Mutations in a minibinder against a colicin D immunity protein domain

Target sequence: MRERMFAITTPEEADAFIDSKPITAIFKAGTCHKTMQGWGNVEKMLRERPEIPVGIIKVVEHRPASNRVAERTGIVHHSPQIILFRNGQPLFELNNWEITLENLEALFQQHLPDVKVEPAQEGGRSNLEPYKRLLDAYLSGAISEQQFAWAYLNMFREDASLRSQEEFELLNSLFGNPDEHHIHPMTILQFEQANPQATPLFERAQHLRARLDTL

Starting binder sequence: MTIGERYFSRLFDALIKGDEKKMLDAYKEFVKEIREKFPEDSPEYKYLMDLAEYKRNKFLNYYRRIYLNR

The target was a colicin D immunity protein domain-containing protein from the Terrabacteria group, possibly just one domain of it, and the binder was a helical chain of 70 residues. Nothing here was measured: every structure and every effect on binding is a prediction.

The binder met the target mainly through its first and third helices. The first lay against a largely nonpolar patch formed by target Phe27, Ala29, Thr35, Trp39 and Ile56, with target Lys58 and Glu61 nearby. The third ran past target Met36 and Gln37 and along the stretches from Arg157 to Ala160 and from Ile183 to Pro185. Each mutant was made from, and compared with, the best design so far, which I call the reference.

Ser9→Gln, in the binder's first helix, was predicted to bind worse than the starting design. The serine had hydrogen-bonded to target Lys58 and Glu61. Glutamine can also make such bonds, but its polar end sits farther from the backbone and may have overshot these partners. The mutant could not be placed reliably on the target, so that remains a guess.

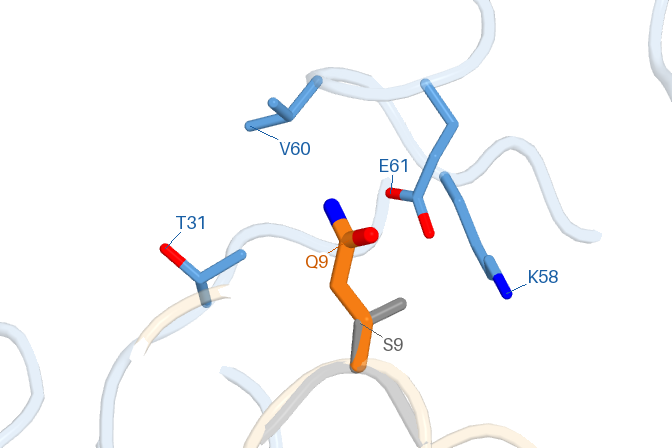
Ser9→Gln laid onto the earlier design's pose near target Thr31, Lys58, Val60 and Glu61, with the old side chain gray, the new one orange and target residues blue. Here and below, any dashes link polar atoms that lie close in one sampled model; the text goes by what most predictions agree on, which may be fewer bonds.

Asp13→Pro, one turn along, came out behind in the prediction. The aspartate had formed a salt bridge with target Lys58. Proline has no charge to offer and tends to disrupt a helix, and either could have been responsible. Here too, the binder's position was uncertain.

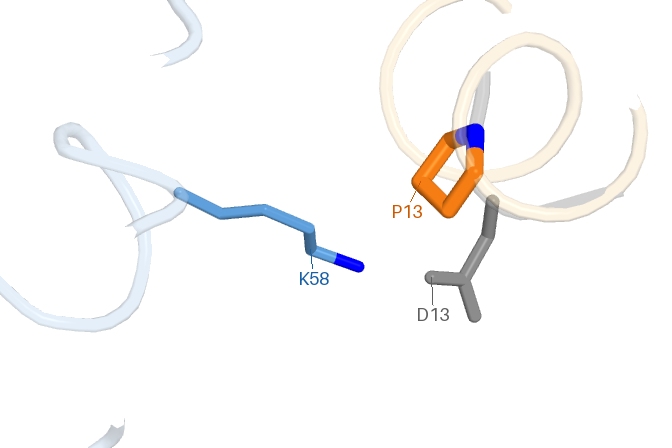
Asp13→Pro laid onto the earlier design's pose beside target Lys58.

Tyr47→His, in the third helix, left the modelled interaction about as strong as before. The tyrosine had rested on target Ile183 and hydrogen-bonded to the backbone of His184, whereas the histidine made no consistent contact. Those interactions apparently contributed little, and the reference kept its tyrosine.

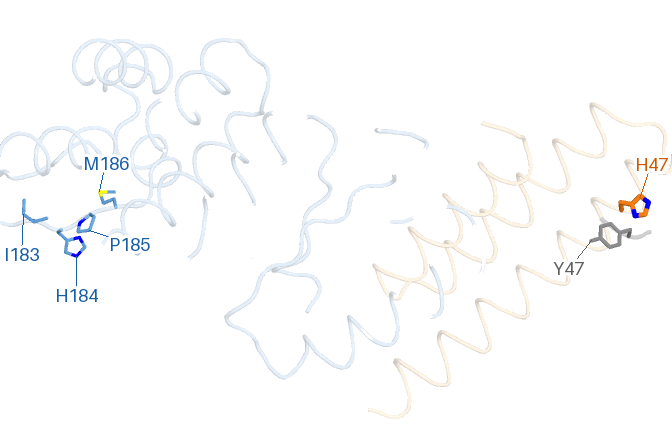
Tyr47→His with target Ile183, His184, Pro185 and Met186.

With Leu15→Val, back in the first helix, the modelled interaction got weaker. The leucine had only grazed target Met36 and Trp39, and the mutant gave no trustworthy arrangement to inspect. Valine is shorter and, being branched close to the backbone, less suited to a helix, so the cost may have lain partly in the binder's own fold.

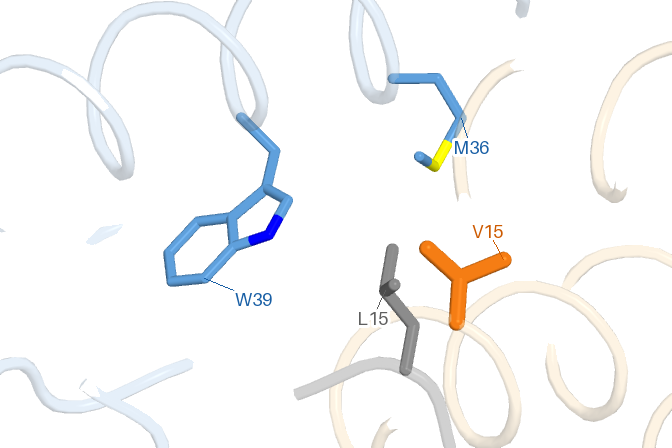
Leu15→Val with target Met36 and Trp39.

Lys17→Trp, at the end of that helix, outperformed the reference in silico by a wide margin. The lysine's only contact had been a backbone hydrogen bond with target Arg2. Tryptophan kept that bond and laid its ring against Met5, Phe6 and Ala7 on a target strand. Binder Gly18 also gained a backbone hydrogen bond with Arg2, and binder Asp13 now packed against target Lys58. The broad indole probably covered nonpolar surface that the lysine had left unused. This mutant became the reference.

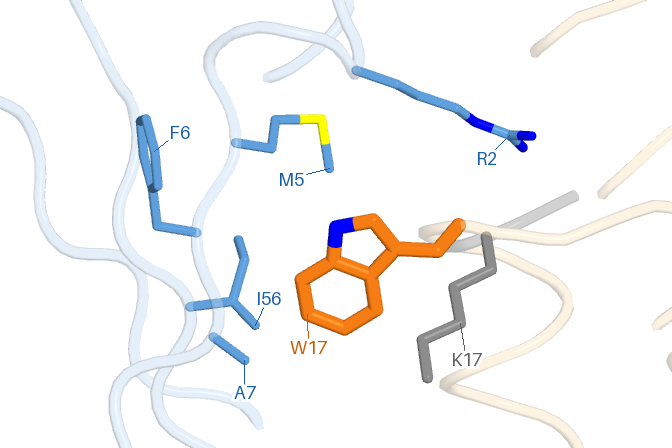
Lys17→Trp with target Arg2, Met5, Phe6, Ala7 and Ile56.

Lys58→Ile, in the binder's third helix, was predicted to bind better. In the reference this lysine leaned on target Met36; the isoleucine instead sat against target His33, Glu158 and Ala160, while binder Tyr54 lost touch with target Pro185. A compact nonpolar side chain seemed to fit here better than a long charged one, even with an acidic neighbor. Ile58 was carried forward alongside Trp17.

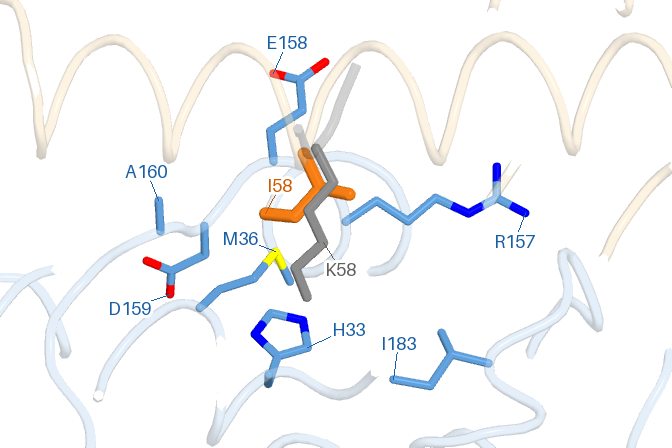
Binder Lys58→Ile with target His33, Met36, Arg157 to Ala160 and Ile183.

Gly18→Trp, in the loop after the first helix, came out far behind in the prediction. The tryptophan lay against target Arg2, but the glycine's backbone hydrogen bond to that residue disappeared, as did the one between binder Ile16 and target Trp39. New contacts from binder Met1 and Ile58 did not compensate. Glycine can adopt backbone angles that strain other residues, and this turn probably needed them.

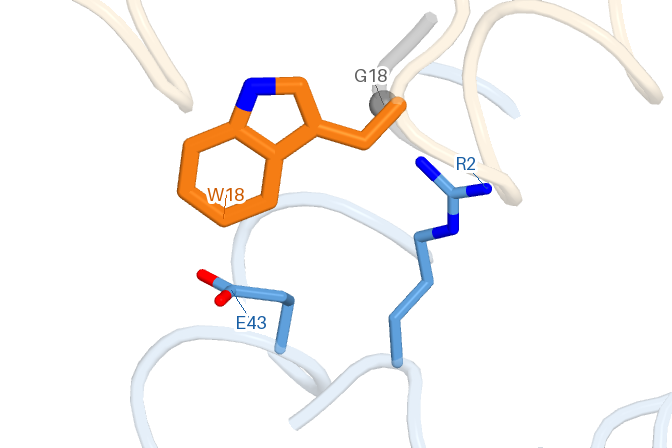
Gly18→Trp with target Arg2 and Glu43.

Leu15→Arg underperformed badly in silico. The arginine preserved the contact that leucine by now made with target Met36 and added a salt bridge to target Glu43, but the binder shifted. Its Ile16 lost its hold on target Trp39 and Ile56, and its Asp50 lost a salt bridge with target Arg157, although its N-terminal end picked up contacts. Taken with the valine result, this suggested that leucine's particular size and nonpolar shape helped seat the helix.

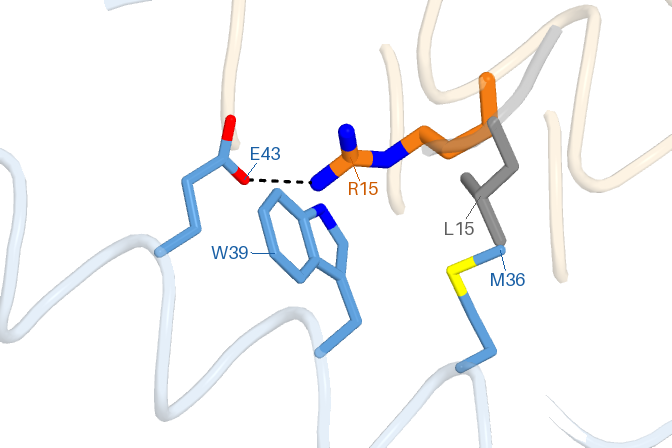
Leu15→Arg with target Met36, Trp39 and Glu43.

Ile58→Arg weakened the modelled interaction. The arginine still touched target His33, reached Met36 and hydrogen-bonded to the backbone of Phe156 and Asp159, but gave up the isoleucine's packing against Glu158 and Ala160. Binder Trp17 and Asn61 gained contacts too, to no net benefit. As with lysine, the likely problem was that removing water from a charged group cost more than its contacts repaid.

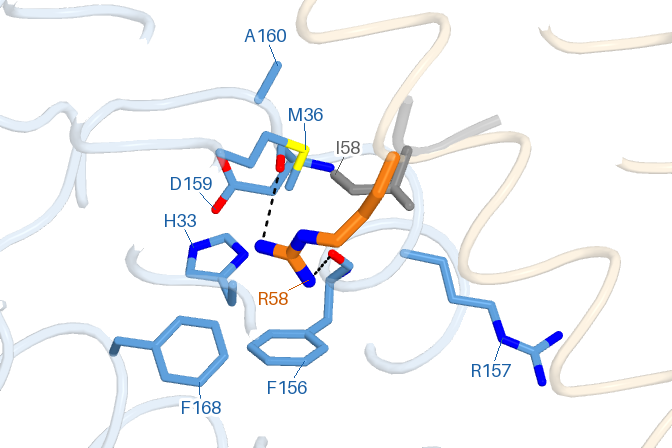
Ile58→Arg with target His33, Met36, Phe156, Arg157, Asp159, Ala160 and Phe168.

Tyr54→His, a turn earlier in the third helix, came out about level with the reference in the prediction. The tyrosine had lain against target Arg157 and Ile183. Histidine stayed on Arg157, hydrogen-bonded to it and exchanged Ile183 for Glu158, while binder Asn57 and Ile58 gained contacts with target Glu158 and Asp159, respectively. The trade looked even, and tyrosine was retained.

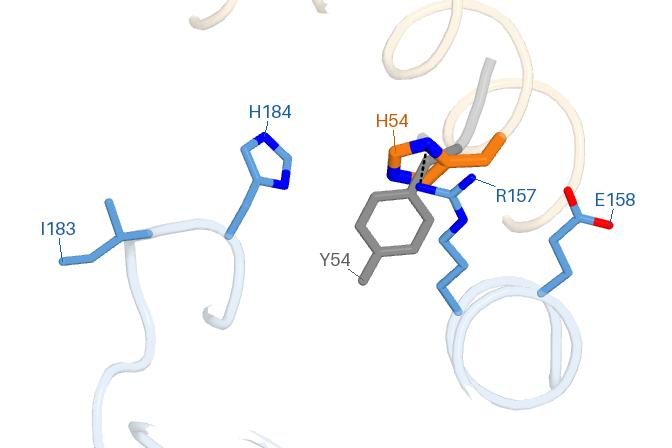
Tyr54→His with target Arg157, Glu158, Ile183 and His184.

Tyr54→Phe was predicted to bind worse. The ring remained on target Arg157 but touched Pro185 in place of Ile183, and binder Ile58 came away from target Glu158. Since histidine was tolerated, a ring with a polar group may suit this charged neighborhood. The tyrosine showed no hydrogen bond in this reference, however, so the contacts did not fully explain the difference.

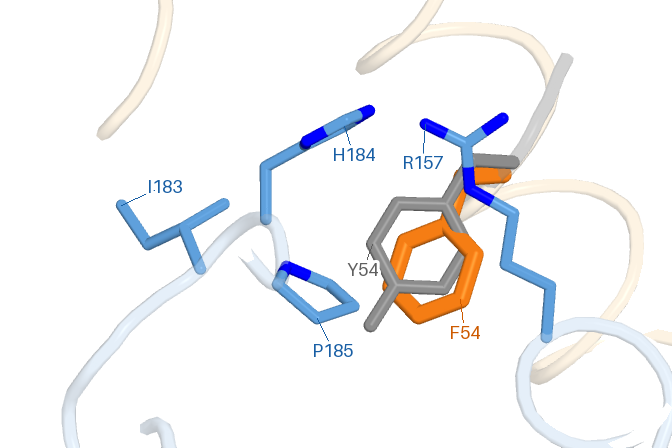
Tyr54→Phe with target Arg157, Ile183, His184 and Pro185.

Asn61→Pro, farther along the same helix, underperformed in silico. The asparagine had hydrogen-bonded to the backbone of target Glu158, whereas proline merely brushed Ala160. Binder Leu15, Ile16 and Ile58 each lost a contact, while Met1 and Phe8 gained some. Such scattered changes suggested that proline disturbed the helix as well as removing the bond.

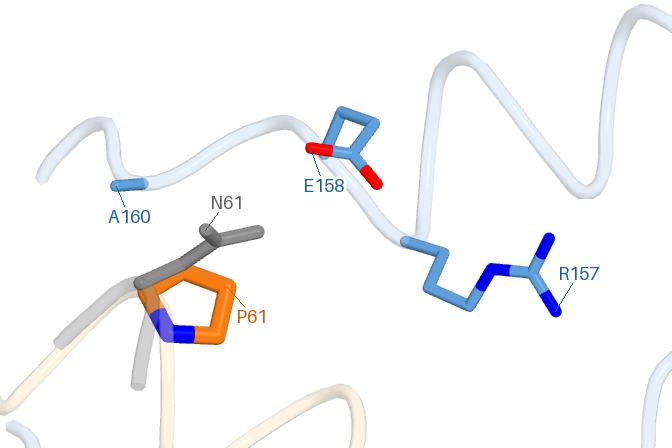
Asn61→Pro with target Arg157, Glu158 and Ala160.

With Tyr67→Trp, near the binder's C terminus, the modelled interaction got weaker. The tyrosine had hydrogen-bonded to target Trp39 and rested on Glu43. The tryptophan lay against target Arg2 instead, and the binder moved. It gained contacts near its N terminus but lost the backbone hydrogen bonds of its Ile16 and Gly18, and the packing of its Ile58 on target Glu158. The bulkier ring, lacking a hydroxyl, presumably could not occupy the tyrosine's place.

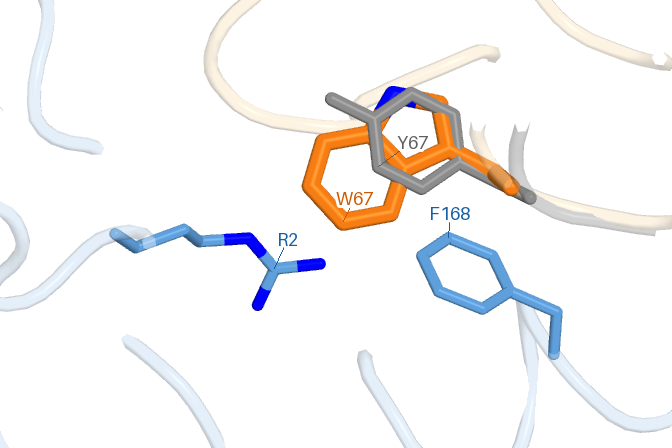
Tyr67→Trp with target Arg2 and Phe168, the old binder laid onto the new pose.

Ile16→Phe, in the first helix, came out far ahead in the prediction. The isoleucine had packed against target Trp39 and Ile56. Phenylalanine kept both and extended to Phe27, Ala29 and Thr35, though the backbone hydrogen bond to Trp39 was gone. Binder Trp17 now reached target Ile56, and binder Met1 and Ile58 also added contacts. The ring seemed to fill a hydrophobic hollow that isoleucine had only partly occupied. This mutant became the reference.

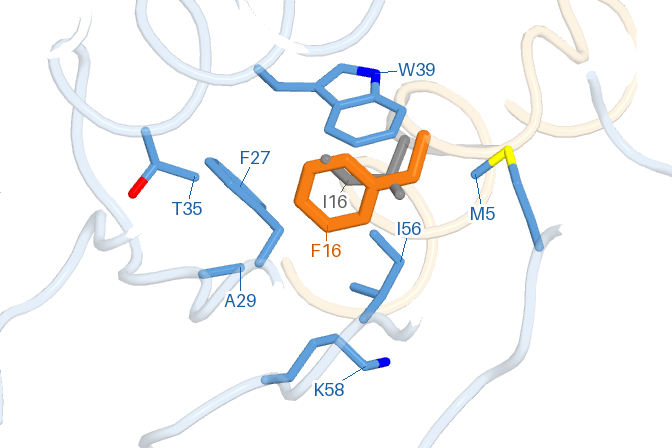
Ile16→Phe with target Met5, Phe27, Ala29, Thr35, Trp39, Ile56 and Lys58.

Tyr62→Trp, in the third helix, was predicted to bind about equally well. Both rings packed against target His33, Met36, Gln37 and Ala160. Tryptophan added Leu162 but gave up the tyrosine's hydrogen bond to His33, and binder Met1, Phe12 and Asp50 each lost a contact. Gains and losses apparently cancelled, and tyrosine stayed.

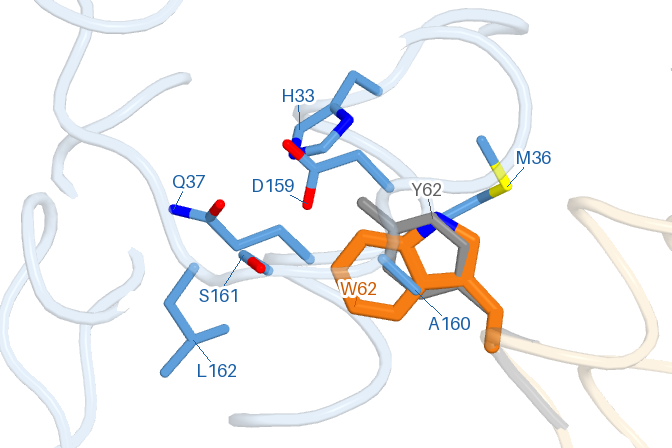
Tyr62→Trp with target His33, Met36, Gln37 and Asp159 to Leu162.

The best design overall therefore combined Ile16→Phe, Lys17→Trp and Lys58→Ile. Its interface was modelled with confidence, and it was predicted to bind far better than the starting design.

Final binder sequence: MTIGERYFSRLFDALFWGDEKKMLDAYKEFVKEIREKFPEDSPEYKYLMDLAEYKRNIFLNYYRRIYLNR

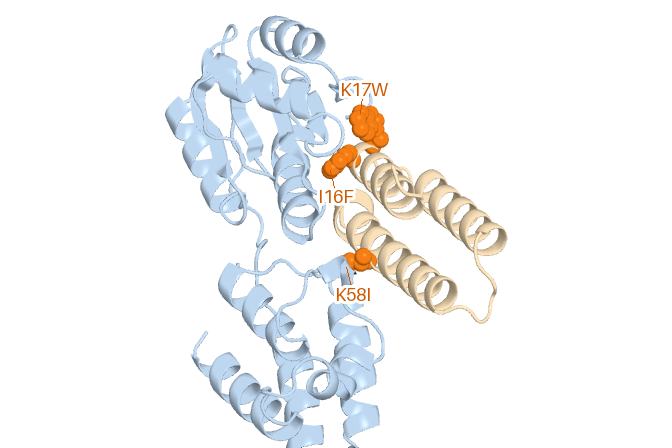
The whole final complex, with the target pale blue, the binder pale orange and the side chains that differ from the start as orange spheres.

Above all, the predictions favored aromatic side chains at the end of the binder's first helix: phenylalanine at 16, among target Phe27, Ala29, Thr35, Trp39 and Ile56, and tryptophan at 17, over target Met5, Phe6 and Ala7. Beside them, they favored keeping leucine at 15 against target Met36 and glycine at 18 near target Arg2. Binder Ser9 and Asp13 supplied polar partners for target Lys58, with the serine also reaching Glu61, though each was tested against only one substitute.

On the third helix, the predictions favored a compact hydrophobic residue at 58 against target Glu158 to Ala160, a polar ring at 54 beside target Arg157, asparagine at 61 and tyrosine at 67. Position 62 accepted tyrosine or tryptophan, and losing the contacts at 47 mattered little. They disfavored proline within the helices, long positively charged side chains at 15 or 58, and tryptophan at 18 or 67. Added bulk helped where it covered nonpolar target surface, while a new salt bridge or hydrogen bond brought no predicted gain when it came at the expense of existing packing.